Client: The target is a DUF1292 domain-containing protein from Bacillota, possibly just one domain of it. The site consists mostly of strands and their neighbouring loops.

Target sequence: MDDKFKVVDENNLEHDAEVITAFTYKNKDYLVYSVDSDEENSNILVSRLVKDGEGYDIIEDIEDNDERQEVQNAVKEILSSIE

Starting nanobody: QVQLVESGGGLVQAGGSLRLSCAASGRSLSKDVVGWFRQAPGKERESVAAISMSDGSTHYADSVKGRFTISRDNSKNTVYLQMNSLKPEDTAVYYCAAYRLGPDGFSPTPVYWGQGTQVTVSS

Folding the sequences together gives this model.
């Protein structure tokens, strides 16, 4: 996965995204990244990191609400340790 | 995991029309949004149009409204972009992408950017 990449919003518009870190939680891999970050603002998101059928890294939405909550809590702890 | 192939580009006179196709393989697009983007030399890639494969709702960039029409054929796993009243400023490489928005309003998957299809509009 490249350090910088694009994501698309609900209006079919591209946004700049940048990898913050990756981590493993309960045997699944996750990517933490920022969208449209500047010096004062940062939108921080987390997605599941998986391999596609050709072996390349891709990100997927975390569709399960319980999984999303647990992973978001883990992200908060990771980001607090970086400060 | 989906593979997208754009086709239908070419050279056309101003005022003319072209129809682009975006054919998908690897999985059904029935739950995806499919978007068209374009990039002219020396410019940033920009949004053109998008369609929800599930309900057929559409979105268009202001610069193409009234001239371009996006449509779908779920049975062929394909999206079309009908481009009418073409102008030289529509000259670009056109790309399609398929994505599924998460609850935060962004697609968490990388958007696939193939080789695209060239559209050249001469005056």
């Amino acid at each position: 996965m490249d350090d910088k990449f694009k994501v698309v919003d609900e209006n079919n518009l591209e946004h700049d995204a940048e990898v913050i870190t990756a981590f493993t939680y309960k045997n699944k891999d996750y990517l933490v990244y920022s969208v449209d970050s500047d010096e004062e603002n940062s939108n921080i998101l987390v997605s599941r990191l998986v391999k596609d059928g050709e072996g390349y890294d891709i990100i997927e939405d975390i569709e399960d609400n319980d999984e999303r909550q647990e992973v978001q809590n883990a992200v908060k702890e990771i980001l607090s340790s970086i400060e | 995991q989906v593979q997208l192939v754009e086709s239908g580009g070419g050279l056309v006179q101003a005022g003319g029309s072209l129809r682009l196709s975006c054919a998908a393989s690897g999985r059904s697009l029935s739950k995806d949004v499919v978007g068209w983007f374009r990039q002219a030399p020396g410019k940033e890639r920009e949004s053109v149009a998008a369609i929800s494969m599930s309900d057929g709702s559409t979105h268009y960039a202001d610069s193409v409204k009234g001239r371009f029409t996006i449509s779908r054929d779920n049975s062929k796993n394909t999206v079309y972009l009908q481009m009418n009243s073409l102008k030289p400023e529509d000259t670009a490489v056109y790309y399609c992408a398929a994505y599924r928005l998460g609850p935060d309003g962004f697609s968490p998957t990388p958007v696939y950017w193939g080789q695209g299809t060239q559209v050249t509009v001469s005056s």

How do they meet?

Consultant: Numbering runs sequentially along each chain, not by an antibody scheme. The binder's CDR3 loop pairs its backbone with target Val8, Glu10 and Ile59, and sets Phe106 against target Val7, Asp9, His15, Val35 and Leu45. The framework gathers around target Asn12 and Glu14. All structures and outcomes here come from computational prediction, not from measurement.

Client: What do P103R and P108I do in the binder?

Consultant: Predicted binding is stronger. Binder Arg103 keeps proline's contacts with target Asp61 and Arg68 and adds a backbone hydrogen bond to Asp61, while Ile108 still rests on target Glu60 and Asp61. Proline lacks a backbone NH, so gaining one may outweigh the like charge near Arg68, though neither mutation is isolated. This variant becomes the template, the design that further mutations build on.

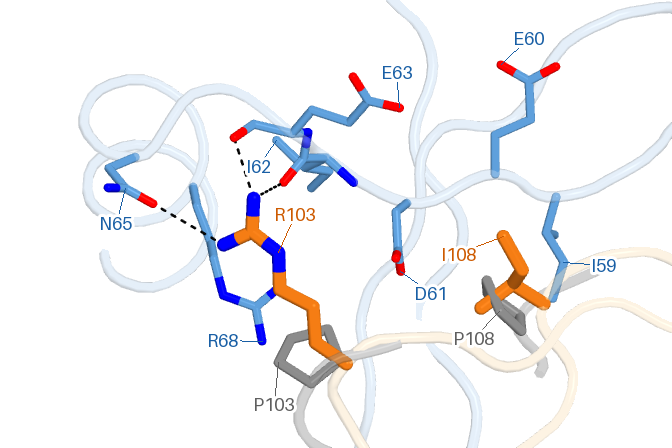
P103R and P108I near target Glu60, Asp61 and Arg68, with old side chains gray, new ones orange and target residues blue. Throughout, dashed lines are the polar contacts of just the one model drawn; the discussion ignores those that don't recur across predictions.

Client: How about Y99G with F106W?

Consultant: This variant is predicted to bind far worse. In the template, Tyr99 lies against target Val8 and hydrogen-bonds to Asn12. Glycine removes that side chain, and tryptophan may crowd the patch under binder Phe106, but no reliable complex emerges to check.

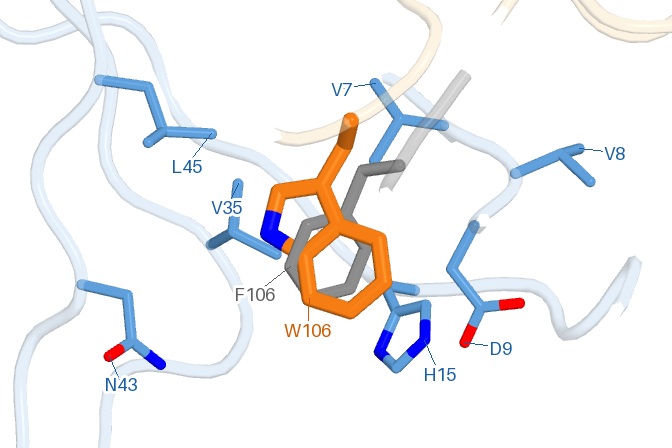
F106W beside target Val7, His15, Val35 and Leu45.

Client: And F106L with S107F?

Consultant: Predicted binding is greatly reduced. Binder Leu106 gives up the patch for a backbone bond with target Asp9. Binder Phe107 takes over target Val7, Val35 and Leu45 but loses serine's hydrogen bonds to Val8, suggesting that the loop slips out of register.

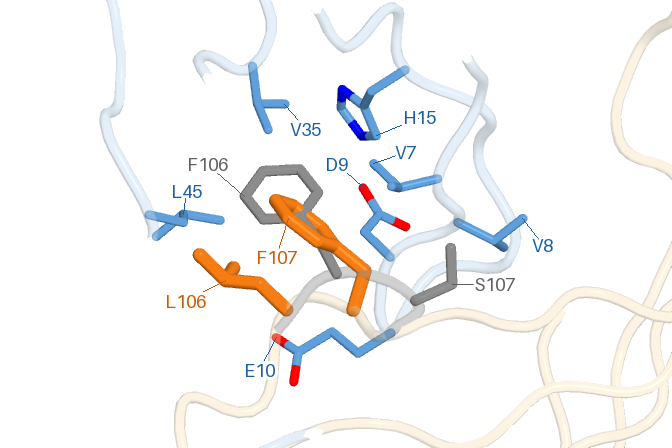
F106L and S107F near target Val7, Val8, Asp9 and Leu45.

Client: What happens with D104T and S107V?

Consultant: Predicted binding is much weaker, and the binder's placement is uncertain. Template Asp104 touches target Leu45, and the Ser107 hydroxyl bonds to the backbone of target Val8. Valine has no hydroxyl, which may contribute.

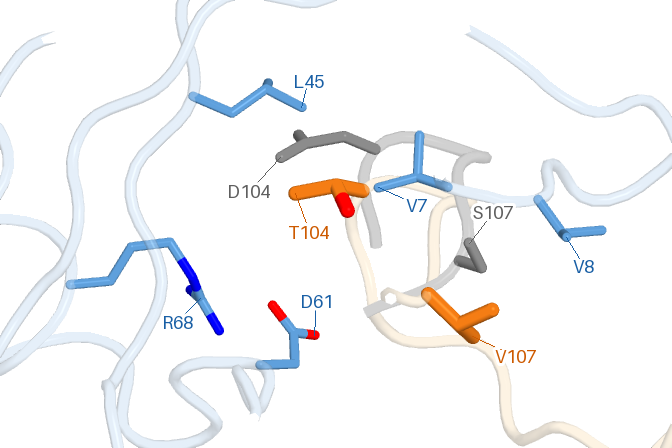
D104T and S107V with target Val8 and Leu45.

Client: Y99N together with F106Y?

Consultant: The pair is predicted to bind far worse, with no dependable arrangement. Asparagine may be too short to replace binder Tyr99 against target Val8 and Asn12. Tyrosine preserves the ring at 106, but this variant cannot separate their effects.

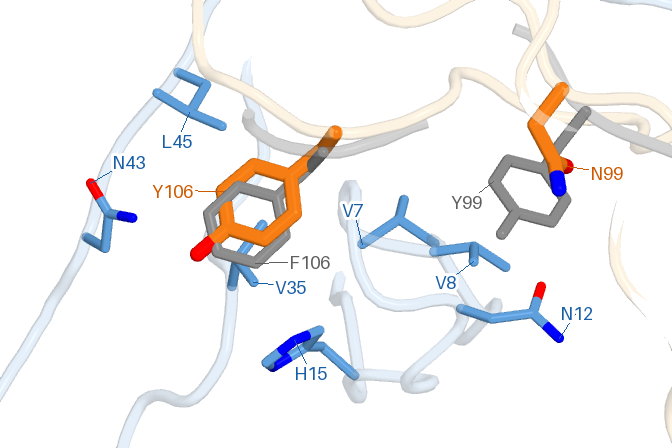
Y99N and F106Y near target Val8, Asn12 and Asn43.

Client: What about G102S and F106S?

Consultant: Predicted binding is sharply reduced, and the new contacts are unclear. Binder Gly102 only grazes target Asp61, whereas Phe106 covers a largely hydrophobic patch that a small, polar serine would probably leave bare.

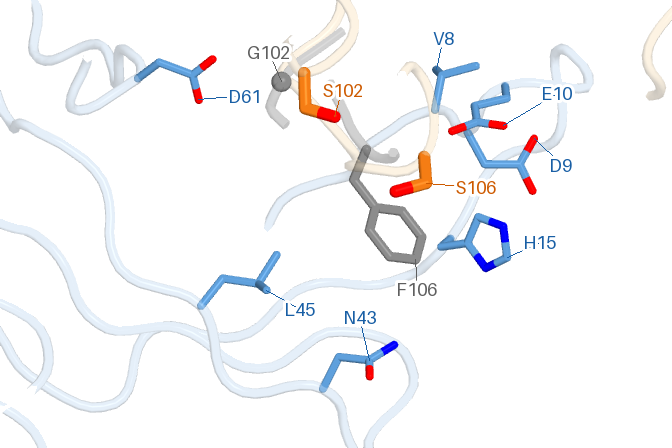
G102S and F106S overlaid on the template's pose, near target His15, Leu45 and Asp61.

Client: And S107F with V111W?

Consultant: Predicted binding is weaker. Binder Phe107 again trades the hydrogen bonds to target Val8 for the hydrophobic patch. Binder Trp111 loses valine's contact with Val8 and only brushes target Asp52 and Ile58, so the added bulk seems poor compensation.

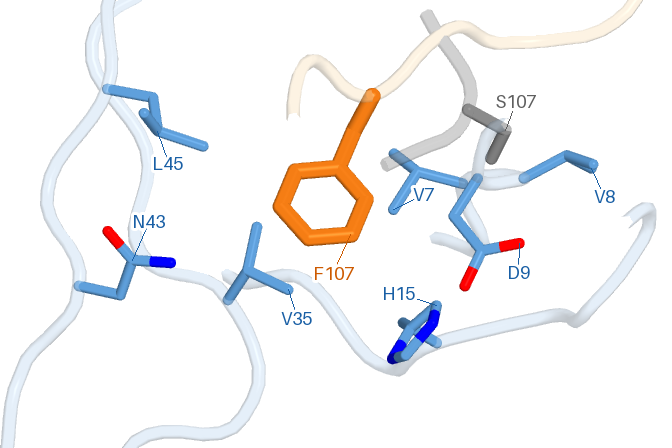
S107F among target Val7, Val8, His15 and Val35.

Client: How do L101S and S107M fare?

Consultant: They are predicted to bind much worse, with no trustworthy structure. Serine probably cannot match binder Leu101's packing against target Asp9 and Glu10, and methionine lacks the hydroxyl that reaches target Val8.

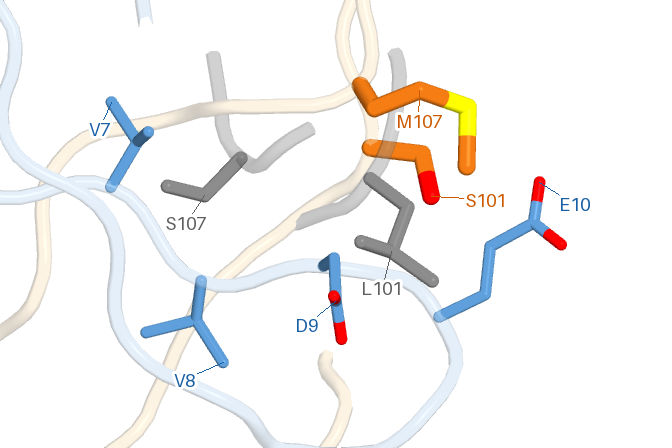
L101S and S107M overlaid on the template's pose, beside target Val8, Asp9 and Glu10.

Client: What of G105N with I108G?

Consultant: Predicted binding is reduced. Binder Asn105 keeps the backbone bond to target Glu10 and adds packing there, while Gly108 exchanges packing for backbone bonds with target Glu60 and Asp61. These contacts do not explain the decline.

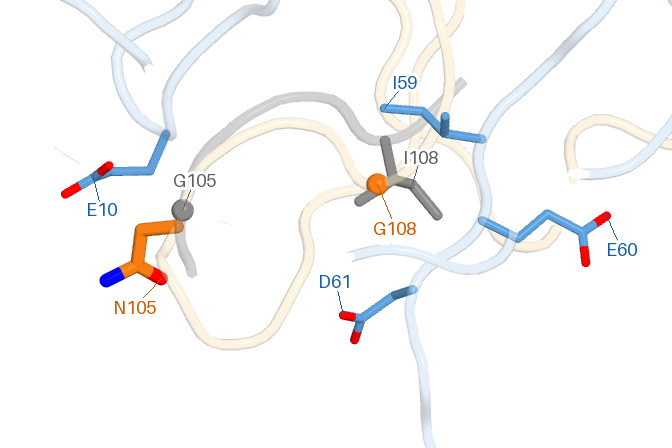
G105N and I108G with target Glu10, Glu60 and Asp61.

Client: Y99W and D104E?

Consultant: Predicted binding is far weaker, and no convincing complex forms. Both mutations enlarge a contacting side chain, one at target Val8 and Asn12, the other at target Leu45. Preserving aromatic character and charge is apparently not enough.

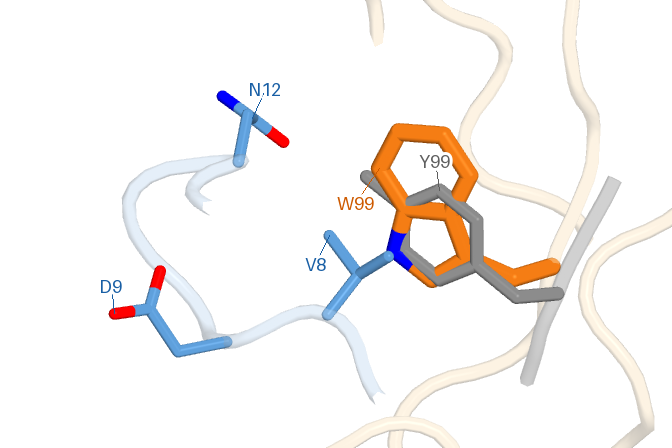
Y99W beside target Val8, Asp9 and Asn12.

Client: What do R103V and T109M give?

Consultant: Predicted binding is essentially unchanged. Binder Val103 retains the backbone bond to target Asp61 but leaves Arg68. Binder Met109 reaches target Met1, Phe5 and Ile59, where threonine only skims Ile59, while binder Ile108 loses target Glu60. Gains and losses may cancel, and the template stays.

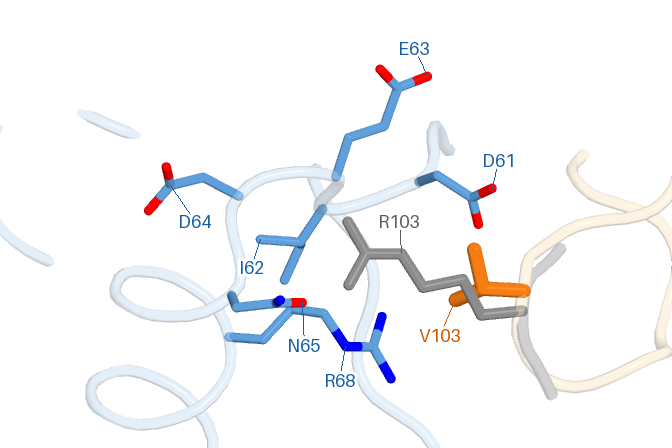
R103V near target Asp61 and Arg68.

Client: And L101Y with S107M?

Consultant: This variant is predicted to bind far worse and cannot be placed reliably. The hydroxyl bond to target Val8 is again unavailable, and tyrosine may fit target Asp9 and Glu10 less well than leucine.

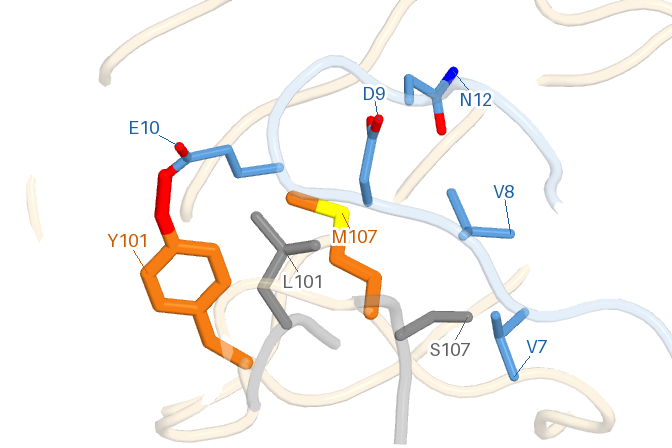
L101Y and S107M near target Val8, Asp9 and Glu10.

Client: How about Y99S with G102K?

Consultant: Predicted binding is greatly reduced, with the geometry unresolved. Lysine might complement target Asp61, but any benefit seems swamped by losing binder Tyr99's ring or Gly102's flexibility.

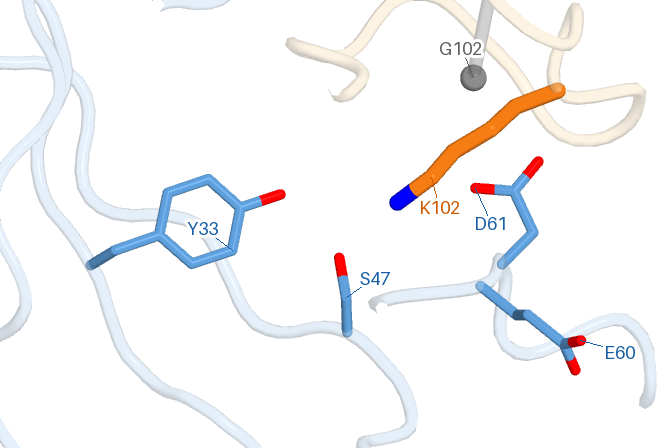
G102K overlaid on the template's pose, near target Glu60 and Asp61.

Client: Y99L with V111P?

Consultant: Predicted binding is much weaker. Binder Leu99 still touches target Val8 but cannot hydrogen-bond to Asn12, and binder Pro111 loses Val8. Binder Arg103's bond to target Asp61 and Trp113's contact with target Glu14 also disappear, suggesting a wider disturbance.

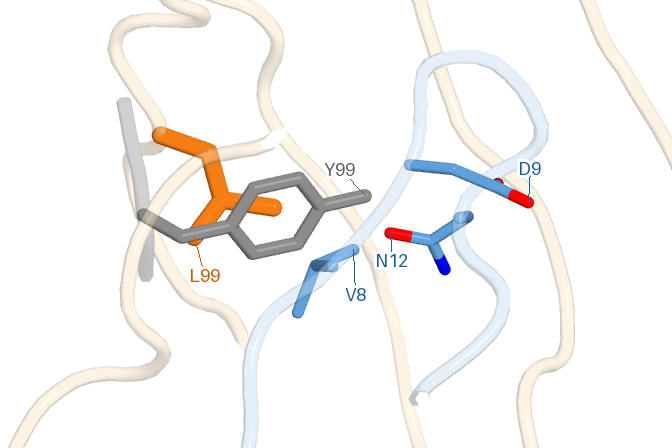
Y99L beside target Val8, Asp9 and Asn12.

Client: What happens with Y99S and G105P?

Consultant: The pair is predicted to bind far worse, without a credible docking position. Besides the loss of binder Tyr99, proline restricts the backbone where binder Gly105 pairs with target Glu10. Either could be responsible.

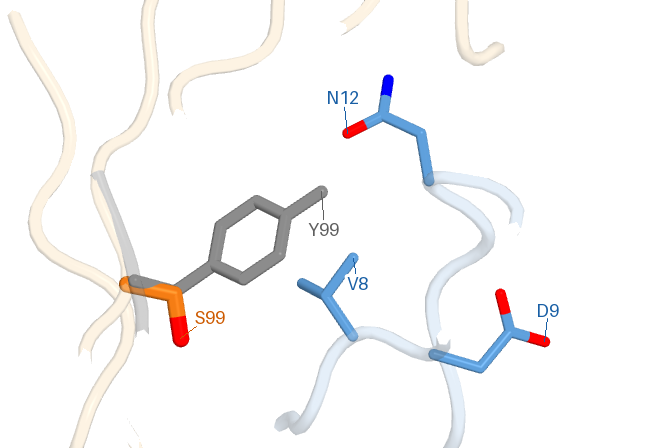
Y99S overlaid on the template's pose, by target Val8 and Asn12.

Client: And G35T with Y99L?

Consultant: Predicted binding is sharply reduced, leaving the contacts uncertain. Binder Gly35, in CDR1, sits just within reach of target Asn12. Threonine may crowd that residue while leucine removes a hydrogen bond to it.

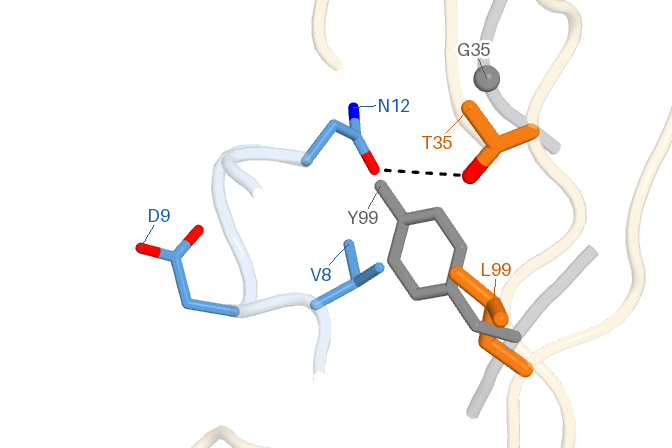
G35T and Y99L around target Val8 and Asn12.

Client: What about F106Y with S107T?

Consultant: Predicted binding is improved. Binder Tyr106 keeps phenylalanine's whole patch and adds a hydrogen bond to target Asn43. Binder Thr107 preserves serine's bonds to target Val8 and also packs against it, plausibly through its extra methyl group. Binder Thr109 gains bonds to target Ile59, although Val111 loses target Val8. The mutations share the credit, and the earlier loss with F106Y now points toward Y99N. This becomes the template.

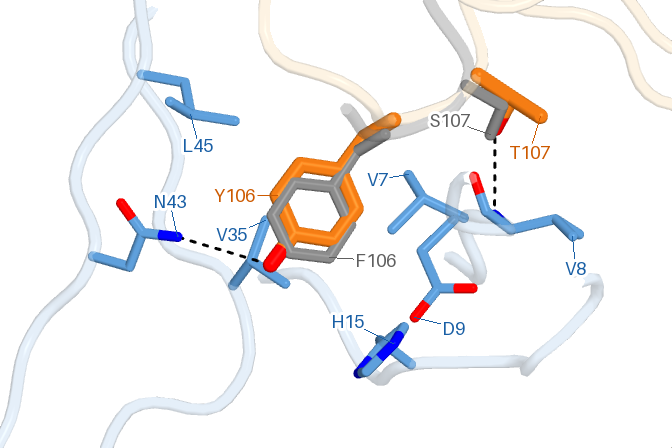
F106Y and S107T with target Val8, Val35, Asn43 and Leu45.

Client: How do S52N and P110R fare?

Consultant: The variant is predicted to bind better. Binder Arg110 keeps proline's contact with target Ile58, adds Tyr56 and forms a salt bridge with Glu54. Binder position 52 makes no lasting contact before or after, so arginine is the likelier cause, though it is not tested alone. Binder Thr109 shifts its packing from target Ile59 to Ile58. Both mutations join the template.

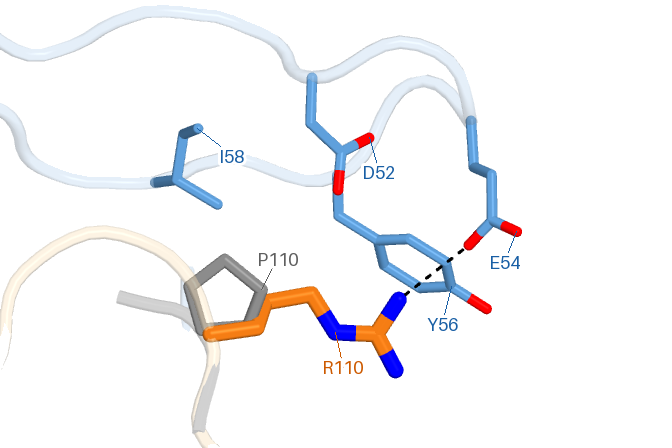
P110R near target Glu54, Tyr56 and Ile58.

Client: And G35R with Y106Q?

Consultant: Predicted binding is far weaker, with no reliable fit. Glutamine removes the ring covering target Val7, Val35 and Leu45, and arginine may be too bulky beside target Asn12.

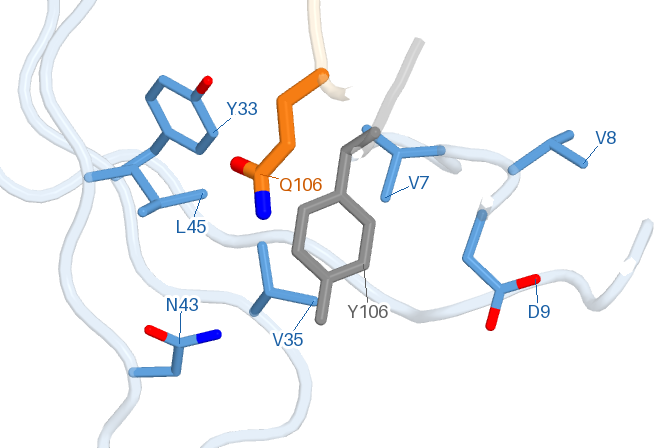
Y106Q overlaid on the template's pose, among target Val7, Val35, Asn43 and Leu45.

Client: Which design comes out best overall?

Consultant: The one carrying S52N, P103R, F106Y, S107T, P108I and P110R. Its predicted binding is much stronger than the starting nanobody's, and its interface is modelled with confidence.

Final sequence: QVQLVESGGGLVQAGGSLRLSCAASGRSLSKDVVGWFRQAPGKERESVAAINMSDGSTHYADSVKGRFTISRDNSKNTVYLQMNSLKPEDTAVYYCAAYRLGRDGYTITRVYWGQGTQVTVSS

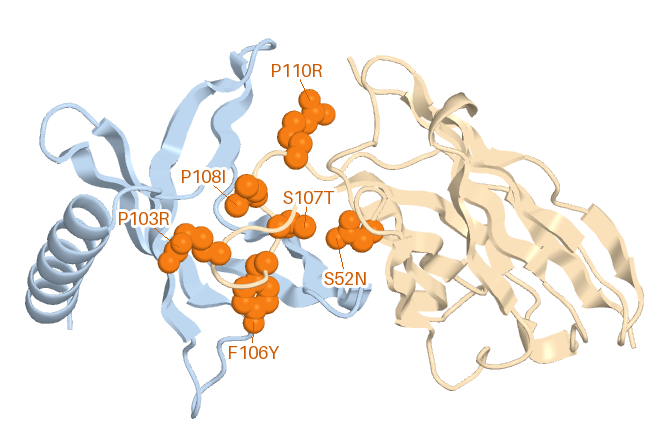
The final complex, with the target pale blue, the binder pale orange and side chains that differ from the start as orange spheres.

Client: So what does this target want from a binder?

Consultant: The predictions favor phenylalanine or tyrosine at binder position 106, covering target Val7, Val35 and Leu45, with tyrosine also reaching Asn43. Next door at 107, they favor serine or threonine bonded to the backbone of target Val8. Binder Tyr99 supplies a ring for Val8 and a hydroxyl for target Asn12, which the framework also holds, while binder Arg45 pairs with target Glu14. Toward the edge, they favor a backbone NH at binder 103 facing target Asp61, and a long, positive side chain at 110 near target Glu54.

They disfavor replacing binder Tyr99, removing the ring at 106 or dropping the hydroxyl at 107. Variants altering binder Leu101, Asp104, Val111 or the glycines at 35, 102 and 105 are also predicted to bind worse. Because every mutation comes with a partner, these preferences for individual positions remain inferences.